The target is a bacterial TfoX N-terminal domain-containing protein.

Target sequence: MTSDERYAELVKAYLIQPGVSQEGRGFGASSLRVGGRIFAMLSSSGQFVVKLPGRRVKELIASGDGDRFDPRGGRPLKEWLALRDSSSQDWDALTREALEFVRSNSS

Starting minibinder sequence: SKEEYEKQLDKLYEKPDAYMSLLMDTKNLLKKSGQLGKKPDKKAYNYYRQLLKDKGYDEKNIDAMLYYFQNKQ

Predicted structure:
């Protein structure tokens, strides 16, 4: 299963959640949002990216599962994890964590 | 200028949620329009700017992000 196919399945599962929306049209079109804030996406290079608490990002880096997302180069984001293609992490579990994190901070 | 736009994006990046929101909205708008990686004419540019303004984005940030996508390698 390709990254695009995995992400498309996640989108289907999460669009039925209250307040969750997808930016754009079609499979893997963009980000998943709750309350207008992004919690999961595919990067332009096809990496799975999730917004997580900084402590959780540090844990996933230490286990070799990813790196901080660095969309401008040289300024990594502390609460955004880019998952490595080699990671065995469950994308659904990470997406659920991300949704809860962003939802809880949306007040 | 190029320097002004880069400084504007660096300032926006200090609020990562806002940076990512505008980045993704702009990318998707240009992709839907078949304009990703292209330089729009004045009419198209003003149309994209207005759509992003209607979403609530600041005009200086919009212009900097549109510049970014026109000049992305």

All structures and binding outcomes described here are computational predictions rather than measurements.

The first design makes E6Q, Y13N, P16Q and D17E in the starting binder, the initial incumbent. The predicted effect on binding is strongly unfavorable, and no reliable pose emerges. In the incumbent, E6 forms a salt bridge with target R72, and D17 does so with target R37 and K51. Binder Y13 rests against target P71, R72, R75 and L77, and P16 also contacts L77. The lost charge and nonpolar surface may both matter, but their effects cannot be separated.

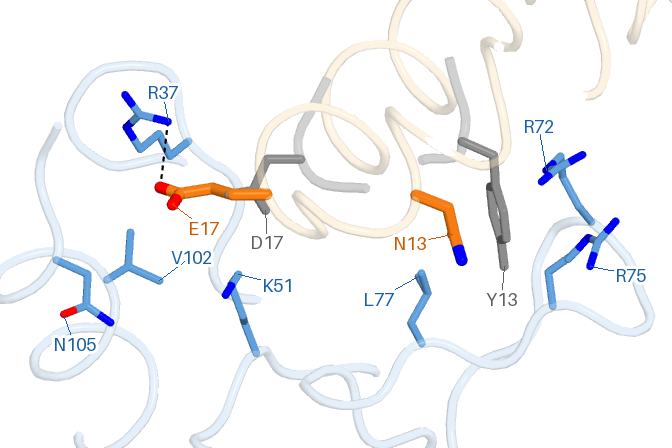
Binder Y13N and D17E with target R37, K51, R72, R75 and L77, showing old side chains in gray, new ones in orange and target residues in blue. These views use one predicted model apiece and draw its polar contacts as dashes; the description keeps to bonds found in a majority of the models.

The combination P16D, Y19Q, D25R and Y57E appears highly detrimental to predicted binding. The complex cannot be modelled with confidence. D25R puts a positive charge where the binder had a salt bridge to target R33, while Y19Q removes a ring lying against target P71 and R72. P16D also brings a charge next to the nonpolar target L77. Any of these could contribute.

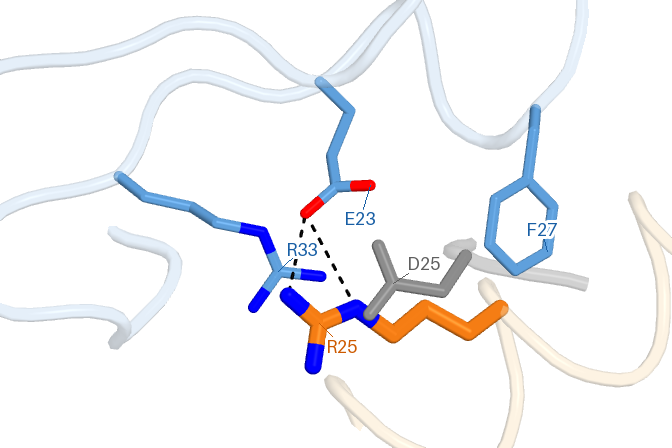
Binder D25R with target E23, F27 and R33.

For the D10E, P16Q, M24R and Y57W variant, the interface is predicted to bind far worse. Its placement on the target is uncertain. Binder M24 ordinarily sits against target S30, I38 and M41, a largely nonpolar patch that probably accommodates arginine poorly. The design also lengthens the acid paired with target R72 and R75 and again replaces binder P16, so M24R is only one candidate cause.

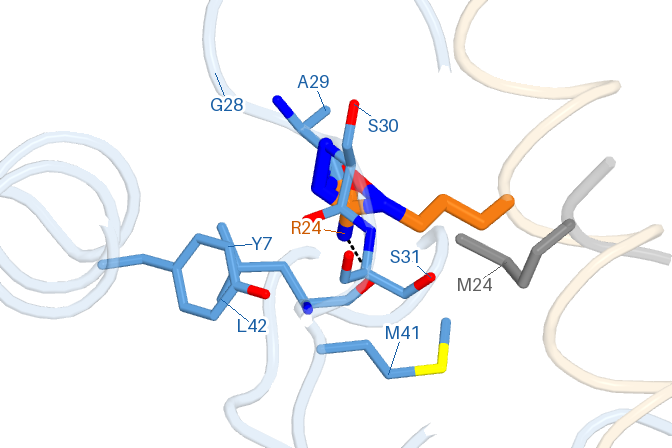
Binder M24R with target A29, S30, S31 and M41.

If S21D, N28K, N61D and Q73P were made, predicted binding would probably change little. Binder D21 replaces the serine's hydrogen bonds to target R33 with a salt bridge, and K28 hydrogen-bonds to target S30 instead of E23. Binder positions 61 and 73 make no lasting contact. The pose shifts, moving binder Y13 from target P71 and R72 toward P76. These exchanges seem to balance, and the incumbent stays.

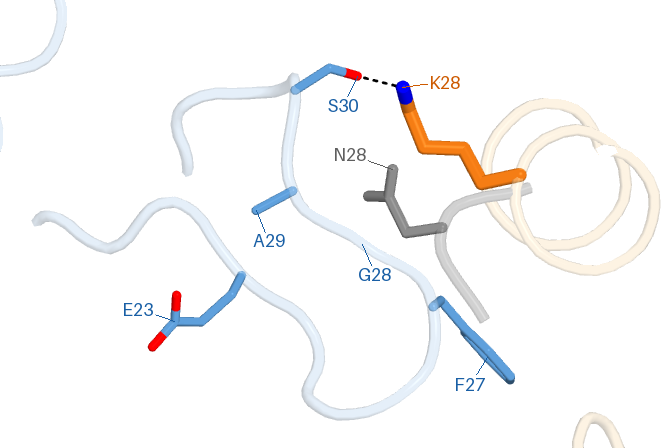
Binder N28K with target E23, A29 and S30.

With E6N, L9Y, M20W and N28L in place, the binder is predicted to fall far short of the incumbent. No dependable pose is found. Binder M20 fits among target M41, F69, P71 and W80, where a rigid, bulky tryptophan may not have room. The design also removes the groups through which binder E6 and N28 engage target R72 and E23, so crowding remains an inference.

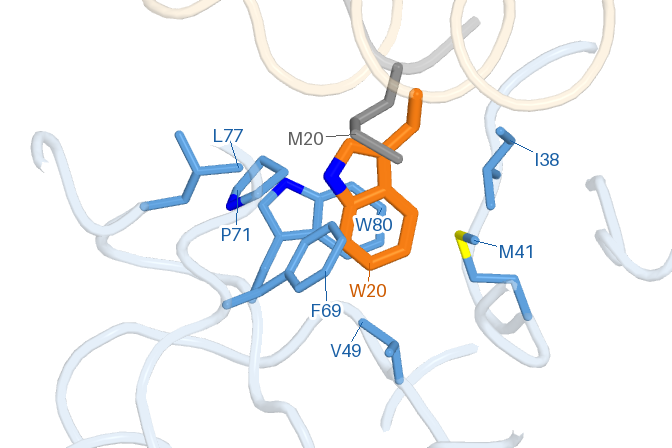
Binder M20W with target M41, F69, P71 and W80.

Together, E6D, Y13V, S21K and K27L have essentially no predicted effect on binding. Binder D6 preserves the salt bridge to target R72. V13 keeps only target R75 from the tyrosine's broad footprint, but binder L9 and Y19 pick up target R72 and L77. Binder K21 leaves target R33 to lie against I38, and L27 meets target S44. Neighboring side chains may thus compensate for a smaller nonpolar residue at binder position 13.

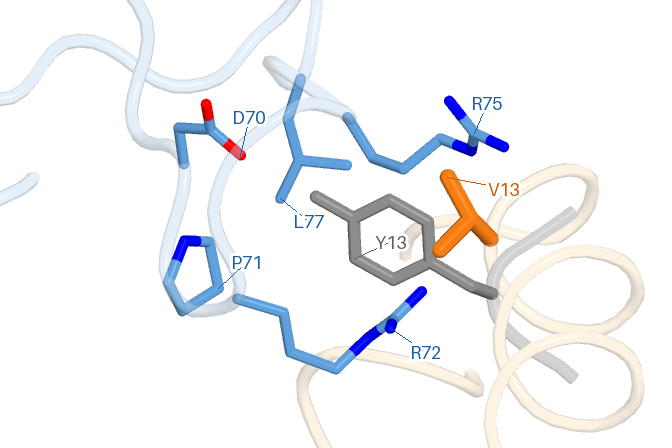
Binder Y13V with target P71, R72, R75 and L77.

The set E6L, D10E, M20L and K27L appears inconsequential for predicted binding. Binder L6 and E10 give up the salt bridges to target R72 and R75, which suggests that these are dispensable in this setting. Binder L20 retains target F69 and W80, as suits a nonpolar side chain close to methionine in size. Binder D17 gains a hydrogen bond to target W80, possibly offsetting the losses, while L27 has no stable partner.

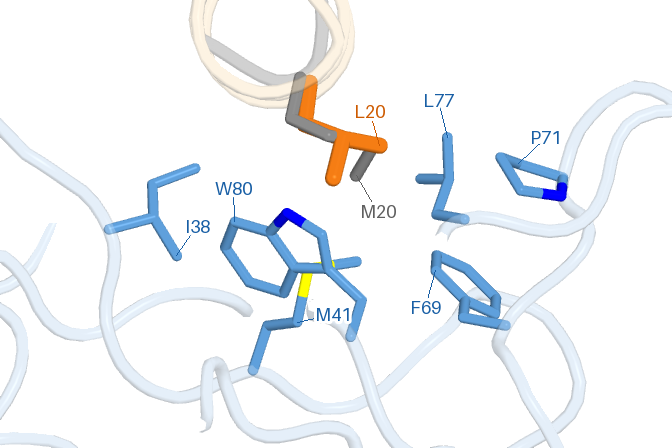
Binder M20L with target M41, F69, P71 and W80.

The D17N, D25E, K32L and K72M variant is predicted to bind worse than the incumbent. Binder N17 contacts target R37, I38 and W80 but cannot form the aspartate's salt bridges to R37 and K51. Binder E25 loses its bridge to target R33 while staying near the like-charged E23, and binder M24 slips off target I38. Binder L32 and M72 make no persistent contact. Lost charge pairing along the binder's second helix is a plausible explanation.

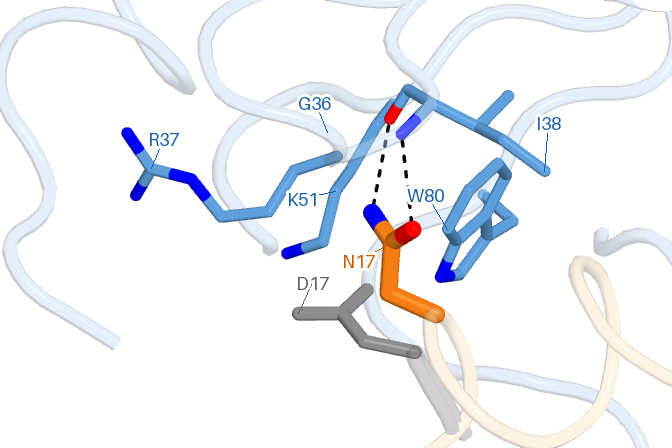
Binder D17N with target R37, I38, K51 and W80.

If S21A and M24P were introduced, predicted binding would probably be severely compromised. The model settles on no trustworthy pose. Alanine lacks the hydroxyl that binder S21 offers target R33, although lysine is tolerated there without that contact. Proline is the likelier cause, since it removes the methionine's reach to target I38 and M41 and tends to disrupt the middle of a helix.

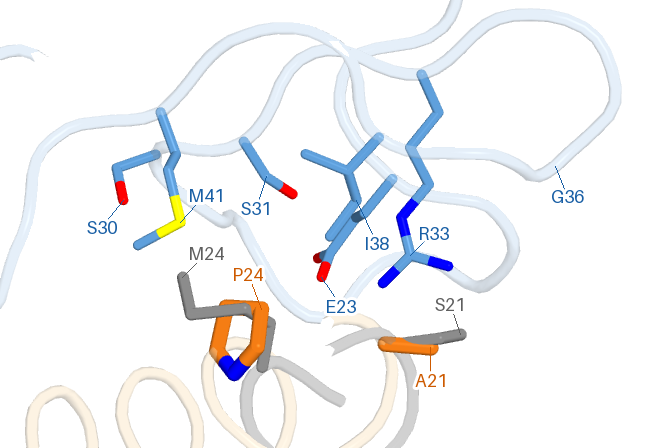
Binder M24P and S21A with target S30, R33, I38 and M41.

Carrying E6R and E14G, the binder is expected to underperform the incumbent by a wide margin. Its pose is unresolved. Leucine is tolerated at binder position 6, so repulsion between the new arginine and target R72 is a better explanation than loss of the salt bridge alone. Binder E14 only grazes target R75, but glycine there could destabilize the first helix.

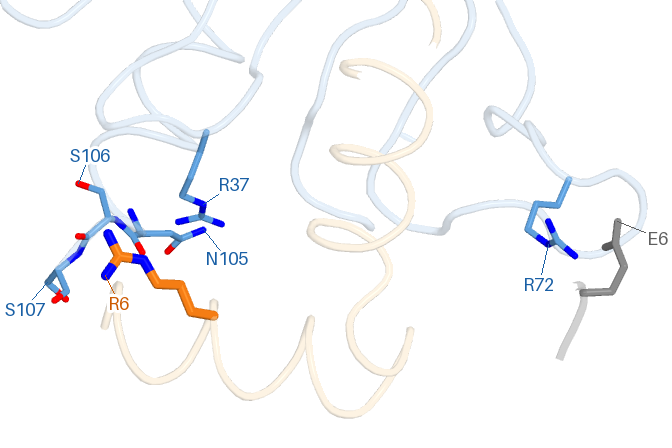
Binder E6R laid onto the earlier design's pose, with target R37 and R72.

The pair N28A and K42P has no appreciable predicted effect. Binder A28 loses the hydrogen bond to target E23 and gains nothing in return, so that bond appears to contribute little. Binder position 42, in the third helix, has no regular contact with the target either before or after the substitution.

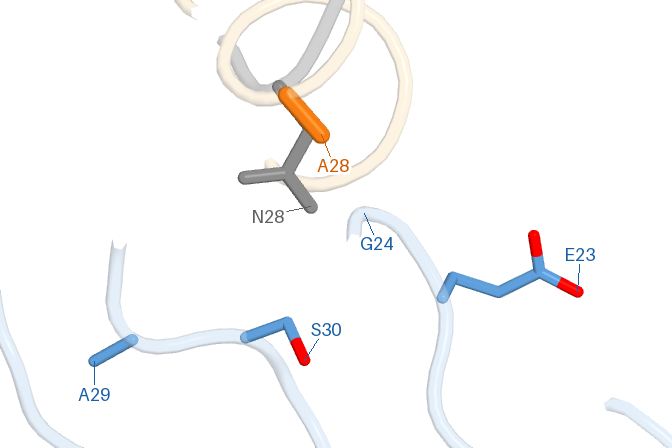
Binder N28A with target E23, G24, A29 and S30.

The substitutions N28D and K32A appear neutral for predicted binding. Binder D28 trades target E23 for hydrogen bonds to S30 and the backbone of G28 and A29, while A32 only brushes target R25 and G26. Target F27 now meets binder D25, L29 and L52, though binder M20 loses target P71. The added contacts bring no net advantage, and the starting binder remains the incumbent.

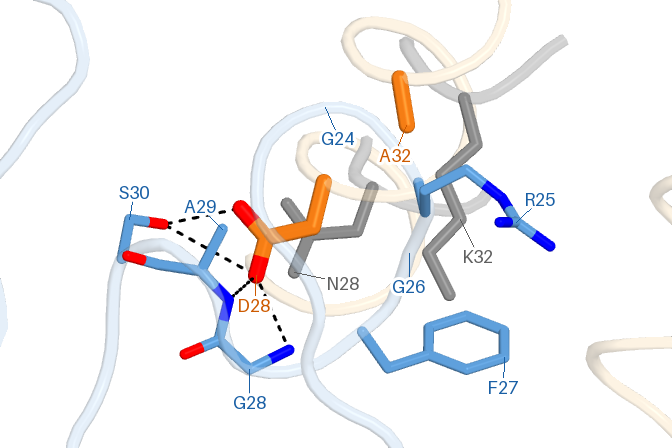
Binder N28D and K32A with target R25, G26, F27, G28, A29 and S30.

For the Y13Q and Y19E variant, the modelled interface binds worse. Binder Q13 makes only glancing contact with the target loop that the tyrosine covered. Binder E19 forms a salt bridge to target R72, but binder E6 and D10 lose theirs to the same residue. The loop's proline, leucine and long arginine stems probably need nonpolar cover that an extra acid cannot replace.

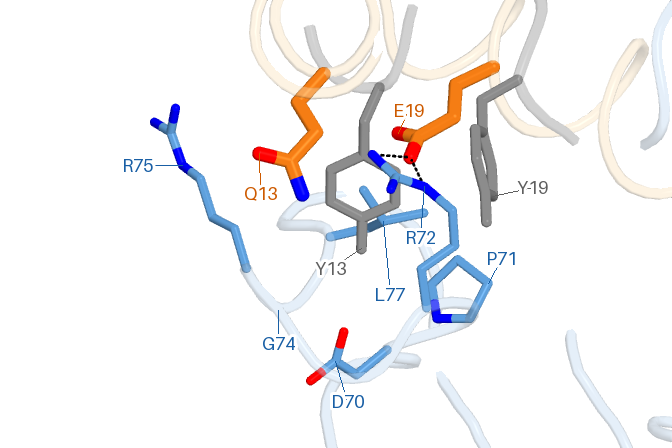
Binder Y13Q and Y19E with target P71, R72, R75 and L77.

If L9D, D10E, E14R and P16L were made, predicted binding would probably be greatly weakened. No convincing complex forms in the model. E14R places a positive charge near target R75, and P16L alters both the contact with target L77 and the start of the binder's second helix. Every design so far that replaces binder P16 fares badly, though always alongside other substitutions.

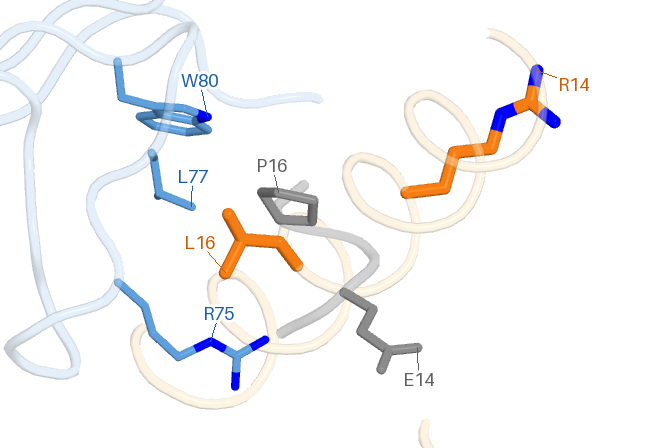
Binder P16L and E14R laid onto the earlier design's pose, with target R75, L77 and W80.

With S21N and K32Y in place, the binder is predicted to outbind the incumbent. Binder N21 hydrogen-bonds to the backbone of target G36 in place of the serine's bonds to R33. Binder Y32 lies against target R25 and hydrogen-bonds to its backbone, where lysine had no sustained contact. Binder Y13 shifts toward target P76, L9 settles against target R72, and E6 loses its salt bridge. Either substitution could account for the gain, and both carry forward in the new incumbent.

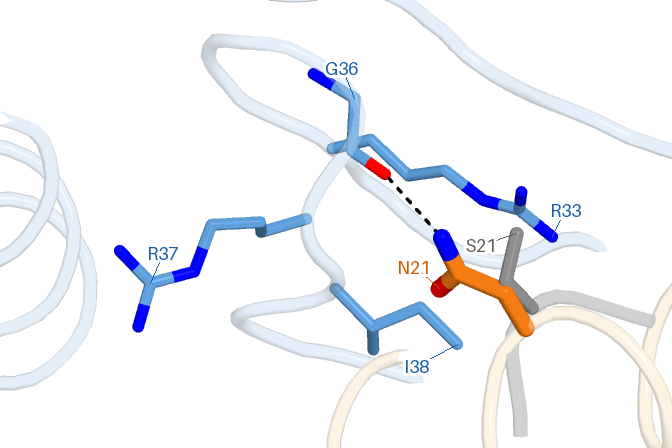
Binder S21N with target R33, G36, R37 and I38.

Adding K27E, Y32S, P40L and Y68W is favorable for predicted binding. Binder E27 hydrogen-bonds to target S44, which lysine scarcely reached. Binder W68 gives up the tyrosine's hydrogen bond to the backbone of target P71 but stays against R72, now joined by binder L23. Neither S32 nor L40 of the binder holds a contact, so the tyrosine's interaction with target R25 is not needed here. The S44 bond and fuller enclosure of R72 may explain the improvement, and this design becomes the incumbent.

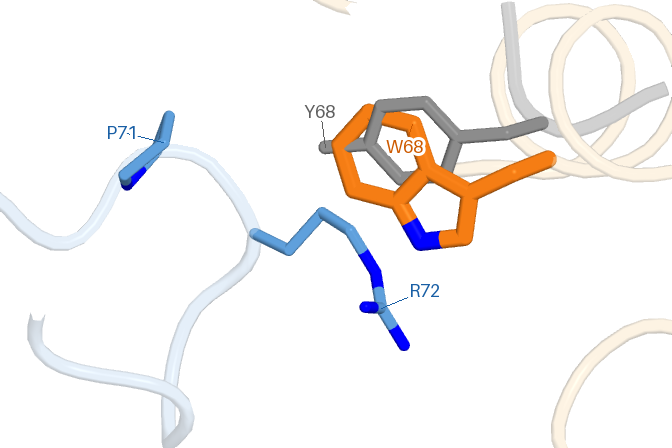
Binder Y68W with target P71 and R72.

On this background, E6K and N28S appear strongly detrimental to predicted binding. Binder position 6 only skims target R72 with either side chain. Binder S28 moves from target G24 to A29, hydrogen-bonding to its backbone. Elsewhere, binder Y13 loses target P76, Y19 loses its hydrogen bond to target R72, and M20 loses target I38, although D17 gains a salt bridge to target R37. These contacts do not clearly explain so large a drop, but an unfavorable positive charge near R72 would agree with the E6R design.

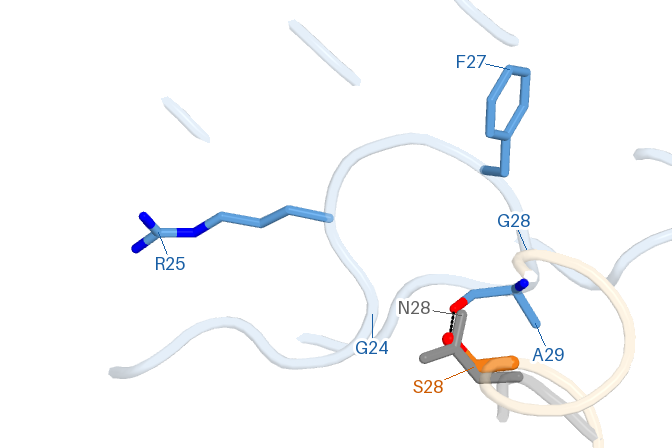
Binder N28S with target G24, F27, G28 and A29.

The best design overall carries S21N, K27E, K32S, P40L and Y68W relative to the start. It is predicted to bind far better than the starting binder, with a confidently modelled interface.

Final sequence: SKEEYEKQLDKLYEKPDAYMNLLMDTENLLKSSGQLGKKLDKKAYNYYRQLLKDKGYDEKNIDAMLYWFQNKQ

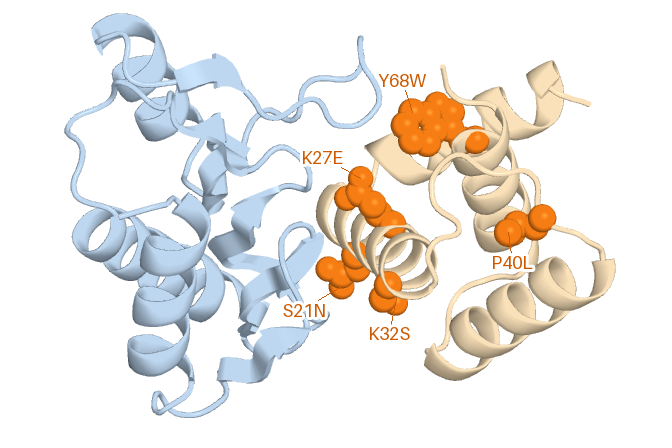
The final complex, with the target in pale blue, the binder in pale orange and side chains that differ from the start as orange spheres.

The predictions favor a binder whose intact second helix presents medium-sized nonpolar side chains at positions 20 and 24 to target I38, M41, F69, L77 and W80. Methionine serves at both, and leucine is tolerated at 20. Binder P16, which ends up against target W80, is best retained. The target loop from P71 to L77 favors nonpolar and aromatic cover, supplied by binder L9, Y13, Y19, L23 and W68.

Around this core, the predictions favor aspartates at binder positions 17 and 25, paired with target K51 and R33. Binder D10 pairs with target R72 and R75, though it seems less essential. The best design also uses N21 and E27 for hydrogen bonds to target G36 and S44, and binder K31 and K55 to reach the backbone of target F27 and the acid of E23. Binder positions 28 and 32 accept varied side chains.

Features to avoid, each inferred from designs with several substitutions, are positive charge at binder positions 6, 14 and 25, tryptophan at 20, arginine or proline at 24, and polar replacements for the tyrosines at 13 and 19.